Target, a DUF192 domain-containing protein from Limnobacter: MNRPNFQYALIGLLLACTGSANAAGPLNPPLKTVTVTIGKQSIVAEVADTPETRETGLMNRGNLPDNKGMLFVFQDSQPHCMWMKNTPNDLDVAFADAEGQILNVENMKAETLDIHCAKGFSVYALEMRSGWFKDHKVKRGDFMDIKKPR

Starting binder, a 67-residue minibinder: PYLQQFRRFESRLDLTPEIRARMEELYERFRRRFAHAENEEERFAEFEQMMREIQELIREDEELKAQ

Folding the sequences together gives this model.
Amino acid sequence: MNRPNFQYALIGLLLACTGSANAAGPLNPPLKTVTVTIGKQSIVAEVADTPETRETGLMNRGNLPDNKGMLFVFQDSQPHCMWMKNTPNDLDVAFADAEGQILNVENMKAETLDIHCAKGFSVYALEMRSGWFKDHKVKRGDFMDIKKPR
Amino acid sequence: PYLQQFRRFESRLDLTPEIRARMEELYERFRRRFAHAENEEERFAEFEQMMREIQELIREDEELKAQ
């Protein structure tokens, strides 16, 4: 089952050869991803579904590519809130309920203490680069469809 | 129920003692108001009011620290 030492060295070197993990201090390691579909838009989102990953979020990350995001998954349905303390880039967030219906979209300014909350009982929050939801005409009432990884 | 997430935000702030004390009073007041709400619509309205008050306390704390 385990193809250990020789095989791991080759695979490990590929990962270690990126070397970018040391840039500007500790980066958040990549999280598992899912595909999120909103209308015709397809997004690859890292999943933050534990207290630790949700708290870390996109701290110490560079700018997001247009088709990449972070999907926060909460264990309960309530008006969840987010802020941008220690988050270096502006982000937009869409809060969604358990059915994936978008409740509201908020623009969040980098390094601010403004608290941004769902305008309803949310289970999901999708963070994208600033302007993404406006650029793709995504608003309250639209649905996000969350697909298991492929 | 709704209050736990704000305790995490508070733990990441270095609130002045005055604002921290007022924040605790706010949590206790809204805990009672949530318990008196008769339905989810009323509970959500109380949540939104609590949010406005929390945001105001954070702004006041920033002003105190700036002096």

The site lies on two target loops, one running from Q78 to K85 and the other from L113 to F121. The binder faces them mainly with helices 1 and 3. All structures and binding effects described here come from modelling, and none is an experimental measurement. Each design makes replacements in the binder and is compared with the template, meaning the best design so far.

The first design is F47H+D61N. F47, in helix 3, rests against target P79, C81 and C117, while D61 has no lasting contact. Computed binding goes up, and this becomes the template. H47 keeps only P79, and N61 stays clear of the target. A smaller, polar ring may suit the neighbouring backbone, though the contacts alone do not explain the gain and either replacement could be responsible.

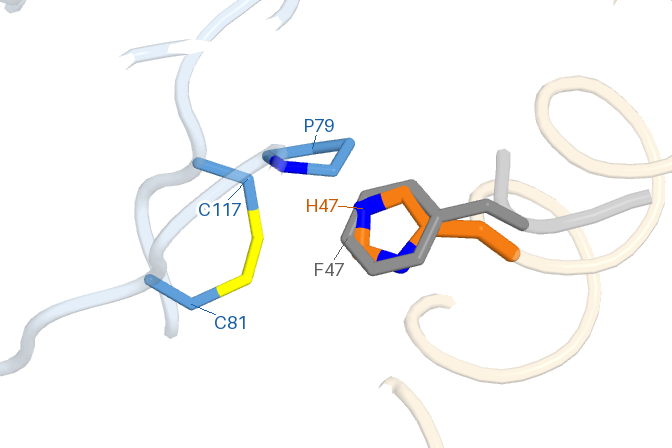
F47H beside target P79, C81 and C117, with the old side chain gray, the new one orange and target residues blue. These views use one predicted model apiece and draw its polar contacts as dashes; the discussion ignores those that don't recur across predictions.

Q4D+F9L alters helix 1, where Q4 is free of the target and F9 lies against target C81, M82, W83 and I115. The design is predicted to bind more weakly. D4 touches nothing and L9 retains just W83, suggesting that leucine cannot span both loops as the aromatic ring does.

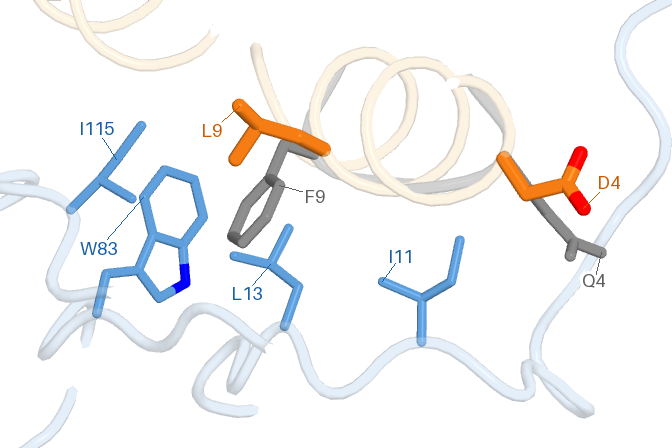
F9L+Q4D with target I11, L13, W83 and I115, the old binder overlaid on the new pose.

F9A cuts the same ring back to a methyl group. Predicted affinity falls sharply. The binder shifts, A9 meets target L14, and binder Q5 loses its hydrogen bond to the target C81 backbone. The ring probably helps locate helix 1 on the site.

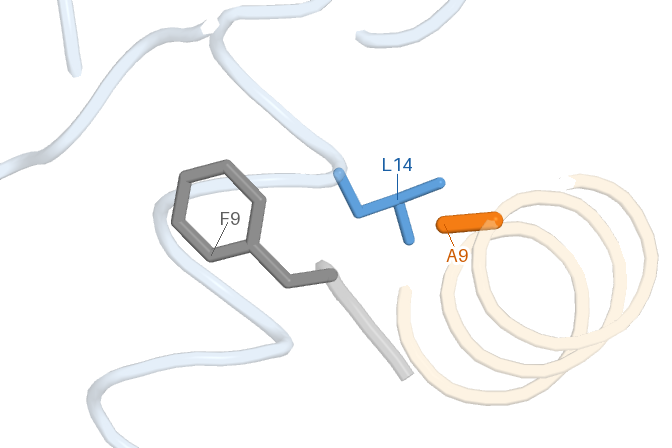
F9A with target L14, the old binder overlaid on the new pose.

In P1D+R8K, the binder's first residue grazes target Q78, and R8 in helix 1 brushes target E55 and C81. Computed binding goes down. K8 forms a salt bridge with target E55 and D1 has no partner, but the binder moves, and its Y2 and Q5 lose contacts along target P79 to C81. The new charge pair apparently does not make up for that.

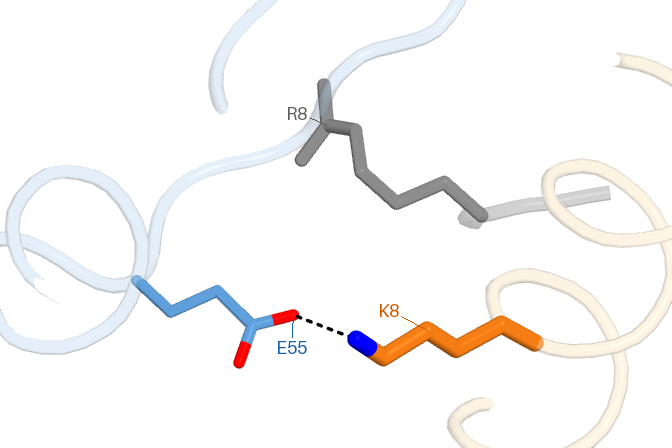
R8K with target E55, the old binder overlaid on the new pose.

H47K+E62Y changes two helix 3 residues: H47 touches target P79, and E62 touches target L113. This design is predicted to bind much more weakly. It has no reliable placement on the target, so the contacts offer no explanation.

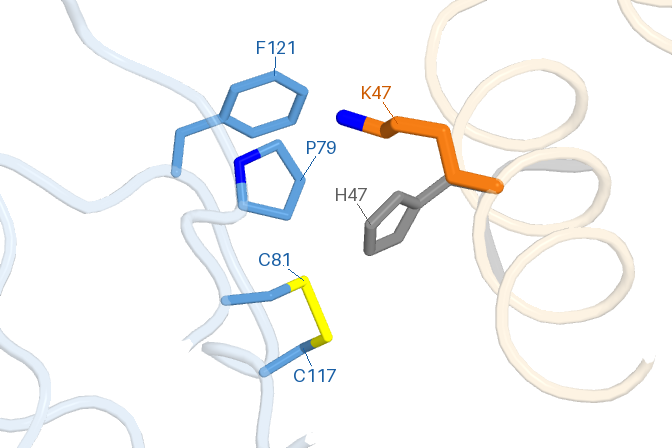
H47K near target P79, C81, C117 and F121, the variant overlaid on the earlier pose.

Q5D+Q55M replaces a glutamine on each binding helix. Q5 hydrogen-bonds to the backbone of target P79 and C81, and Q55 bonds to that of target I115 while leaning on D114. Predicted affinity falls steeply, and the binder's position becomes uncertain. Glutamine's amide can both donate and accept hydrogen bonds, which plausibly suits exposed loop backbone. Aspartate is shorter and normally only accepts, and methionine is largely nonpolar.

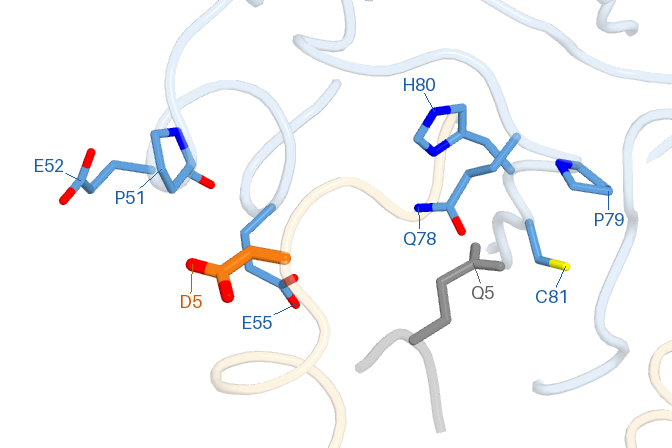
Q5D near target Q78, P79, H80 and C81, the variant overlaid on the earlier pose.

Next is L13M+E40T. L13, in the loop after helix 1, sits on target W83, and E40 in helix 3 just reaches target F121. Computed binding drops a long way. M13 still meets W83 and T40 packs against F121, while binder Y2 and Q5 lose target P79 and H80, respectively. These modest changes do not clearly account for so large a drop.

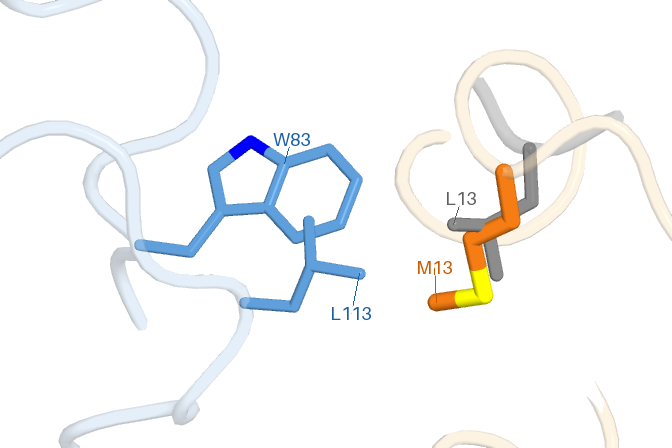
L13M with target W83 and L113.

R8P+H47F replaces the arginine that skims target E55 and C81, and the histidine on target P79. The prediction is for weaker binding. F47 regains target C81 and C117, but P8 touches nothing, the binder shifts, and its Q5 loses the bond to C81. Proline lacks the backbone NH that a helix needs, so it may distort helix 1.

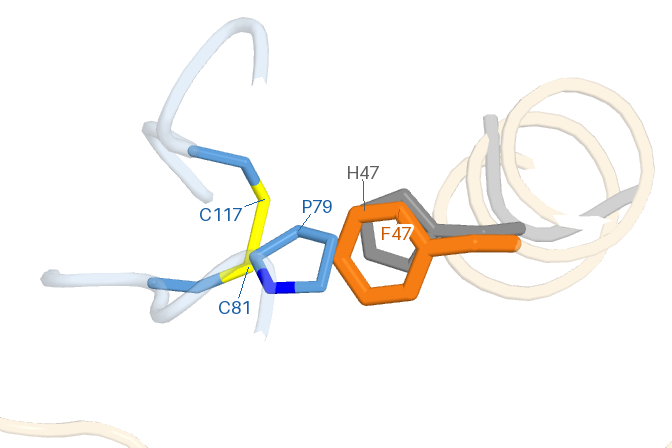
H47F with target P79, C81 and C117.

P1V+E40A concerns the rim, where P1 lightly touches target Q78 and E40 lightly touches target F121. Predicted affinity falls substantially. V1 grazes target D76 and Q78, and A40 remains near F121, leaving the loss unexplained by contacts.

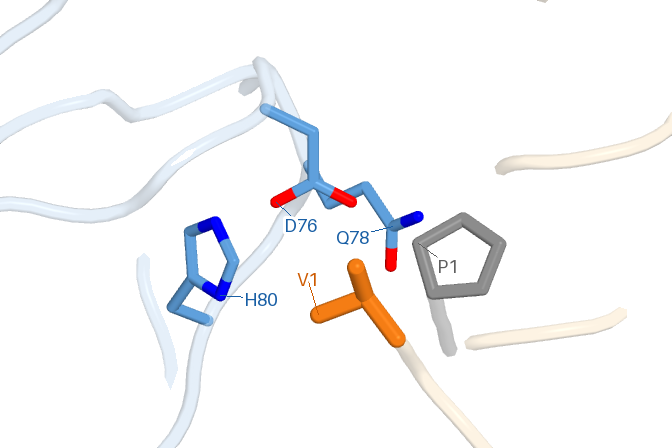
P1V with target D76, Q78 and H80, the old binder overlaid on the new pose.

L13P+E62H replaces the leucine on target W83 and the glutamate on target L113. The design is expected to bind far more weakly, and no dependable pose emerges. Proline could constrain the binder's loop unfavorably, but its effect cannot be separated from that of H62.

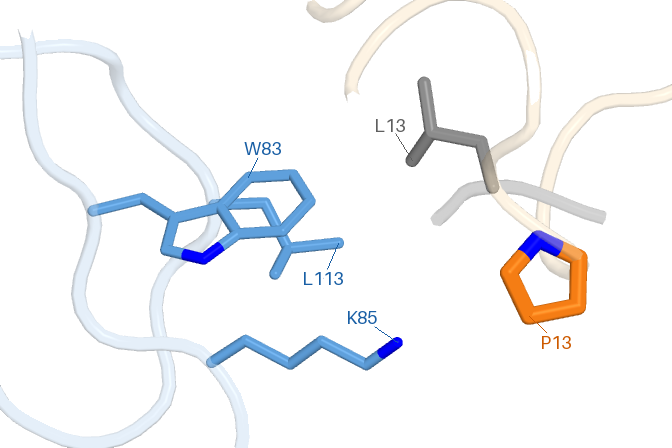
L13P with target W83, K85 and L113.

I58V+E62Q makes two conservative replacements in helix 3. Both original residues contact target L113, and I58 also reaches target I115. Computed binding goes down markedly. V58 and Q62 keep L113, but valine, one carbon smaller, misses I115. Poorer hydrophobic coverage may be responsible, as may the lost charge at 62.

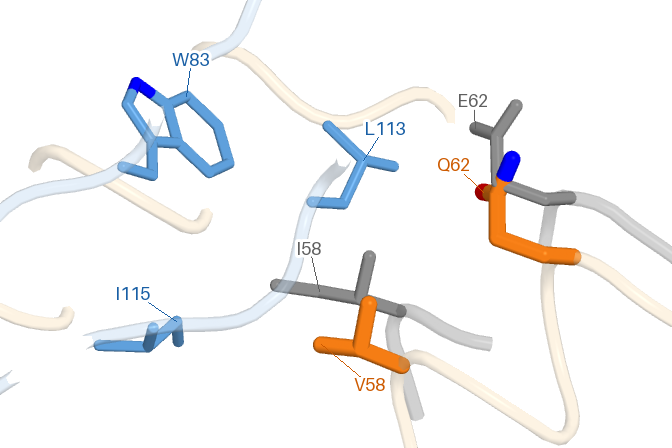
I58V+E62Q with target W83, L113 and I115.

F9L on its own revisits the ring that covers target C81, M82, W83 and I115. Predicted affinity falls. L9 again holds only W83, so this replacement is enough to lower computed binding without Q4D. Being hydrophobic seems insufficient here without phenylalanine's reach and flat face.

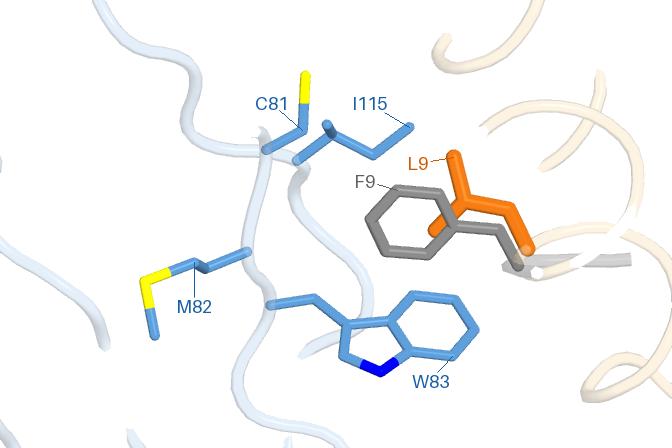
F9L with target C81, M82, W83 and I115.

R8Y+H47Y puts tyrosines in place of R8, at the edge of target E55 and C81, and H47, on target P79. The design is predicted to bind more weakly. Y8 hydrogen-bonds to target E55 and Y47 to the P79 backbone, while binder R12 stops packing against E55 and binder M51 loses C81. The bulky rings may gain their bonds at their neighbours' expense.

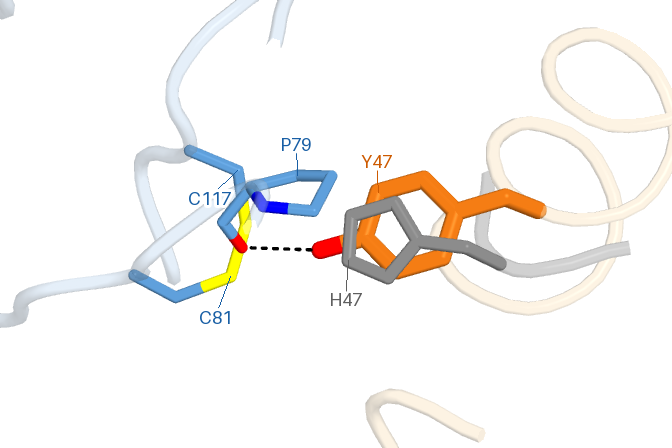
H47Y with target P79, C81 and C117.

R12A shortens a helix 1 residue that lies against target W83 and forms a salt bridge with target E55. Predicted affinity rises, and the design becomes the template. A12 keeps W83 and gives up the bridge. Alanine favors helices, and immobilizing and desolvating a long, charged side chain may have cost more than the bridge returned.

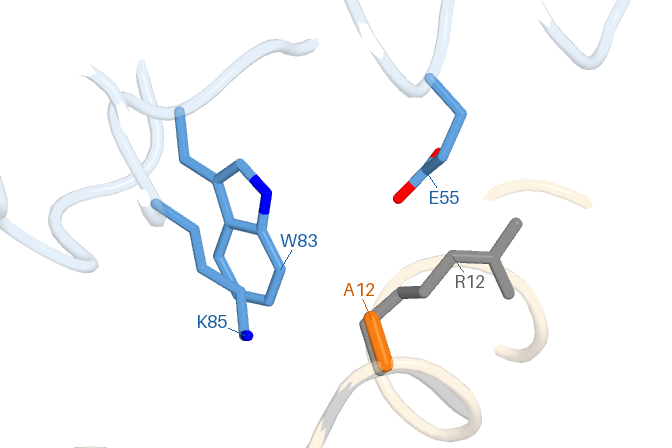
R12A with target E55, W83 and K85.

Q5W+E62P follows. In this template, Q5 hydrogen-bonds to target Q78 and the backbone of P79 and C81, while E62 rests on target L113. Computed binding goes down heavily. Neither new residue holds a contact, the binder shifts, and its F9 loses target C81 and M82. Tryptophan probably cannot reproduce the glutamine's bonds, and proline may disturb helix 3.

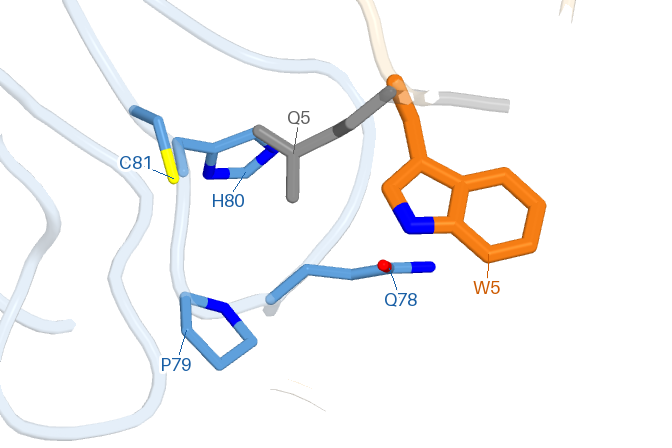
Q5W with target Q78, P79, H80 and C81.

A12K+H47N replaces the alanine on target W83 and the histidine, which in this template both packs against target P79 and hydrogen-bonds to its backbone. Weaker binding is predicted. K12 keeps W83, while N47 only grazes P79. Asparagine may be too small, and lysine may bring back the cost of a long, charged chain.

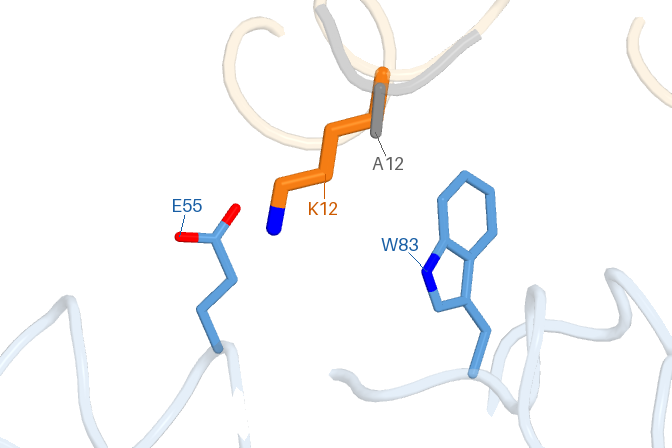
A12K with target E55 and W83.

H47F+E63R replaces that same P79-bonded histidine along with E63, a helix 3 residue with no persistent target contact. Predicted affinity falls. F47 covers target P79, C81 and C117 but cannot make the hydrogen bond, and R63 finds no partner. The bond may be worth more than the wider packing, although the charge reversal at 63 could also matter.

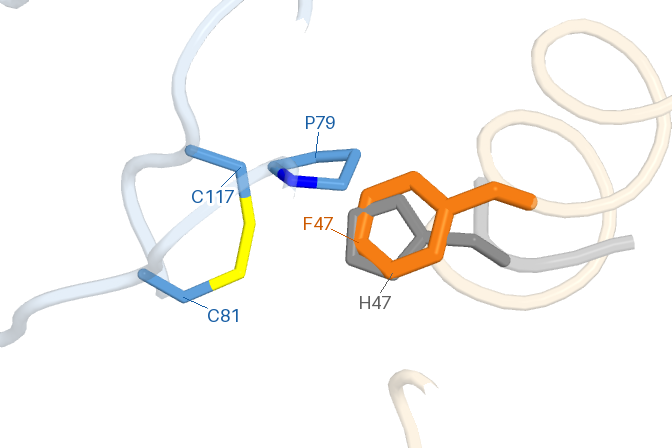
H47F with target P79, C81 and C117.

In F44W+E62P, both in helix 3, the original phenylalanine lies against target P79, K119 and G120, and the glutamate against target L113. The design is predicted to bind far more weakly and cannot be placed with confidence. The larger ring might crowd the loops, but the helix-breaking proline is an equally plausible cause.

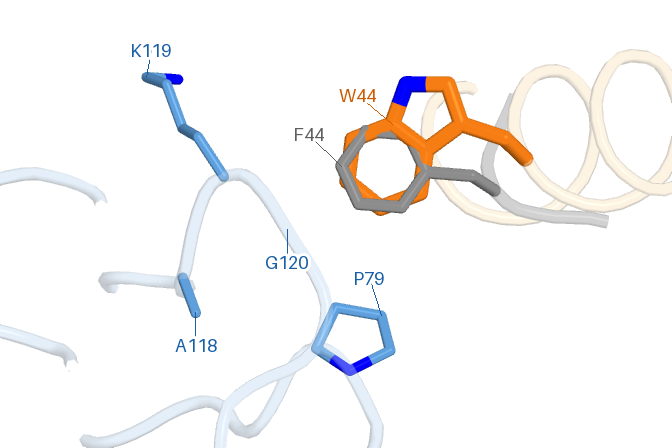
F44W near target P79, A118, K119 and G120, the variant overlaid on the earlier pose.

Q4D+I54L replaces Q4, which stays off the target, and I54 in helix 3, which only skims target I115. Computed binding goes up, and both replacements are kept. L54 now packs against I115, D4 remains free, and binder E40 loses target F121. Leucine's branching farther from the backbone may improve the fit, while aspartate may stabilize the start of helix 1. Neither is tested alone.

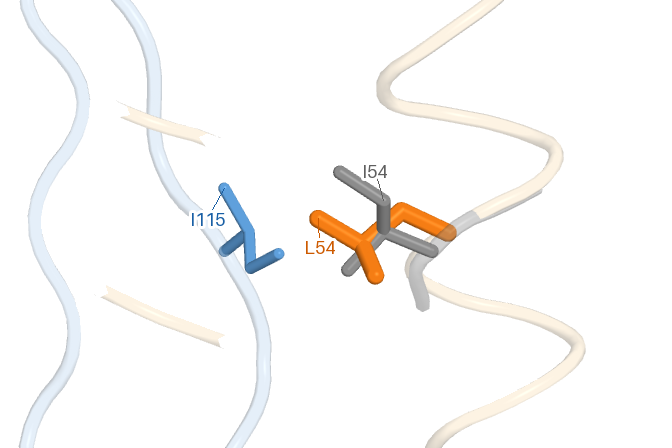
I54L with target I115.

The best design overall carries Q4D+R12A+F47H+I54L+D61N. It is predicted to bind much more tightly than the starting binder, with a confidently modelled interface.

Final binder: PYLDQFRRFESALDLTPEIRARMEELYERFRRRFAHAENEEERFAEHEQMMRELQELIRENEELKAQ

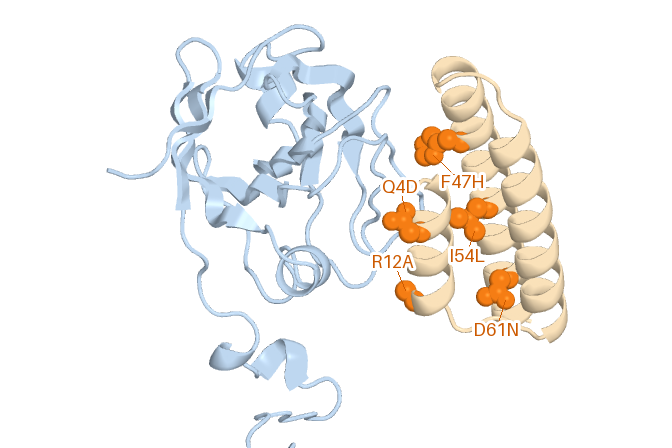
The final complex, with the target pale blue, the binder pale orange and side chains that differ from the start as orange spheres.

For this target, the predictions favor hydrophobic coverage of both loops, together with hydrogen bonds to their backbone. The clearest preferences are phenylalanine at binder position 9, spanning target C81, M82, W83 and I115, and a small alanine at 12, beside target W83 and K85. Glutamines at 5 and 55 supply the backbone bonds, and histidine at 47 seems to suit target P79, though these positions are only ever changed alongside others.

Around them, binder Y2 and F44 set aromatic rings against target P79, with F44 extending to K119, G120 and F121. Binder L13 covers target W83, M51 covers C81 and C117, and L54 and I58 cover I115. Binder I58 and E62 meet target L113, and every design that replaces E62 has much lower predicted affinity, always with another replacement present.

The predictions argue against shrinking F9 or I58, giving up the glutamines' bonds, and introducing proline into the binding helices or the loop at 13. They also give no reason to pursue target E55, since computed binding falls in the designs that add a bond to it and rises when the original salt bridge is removed.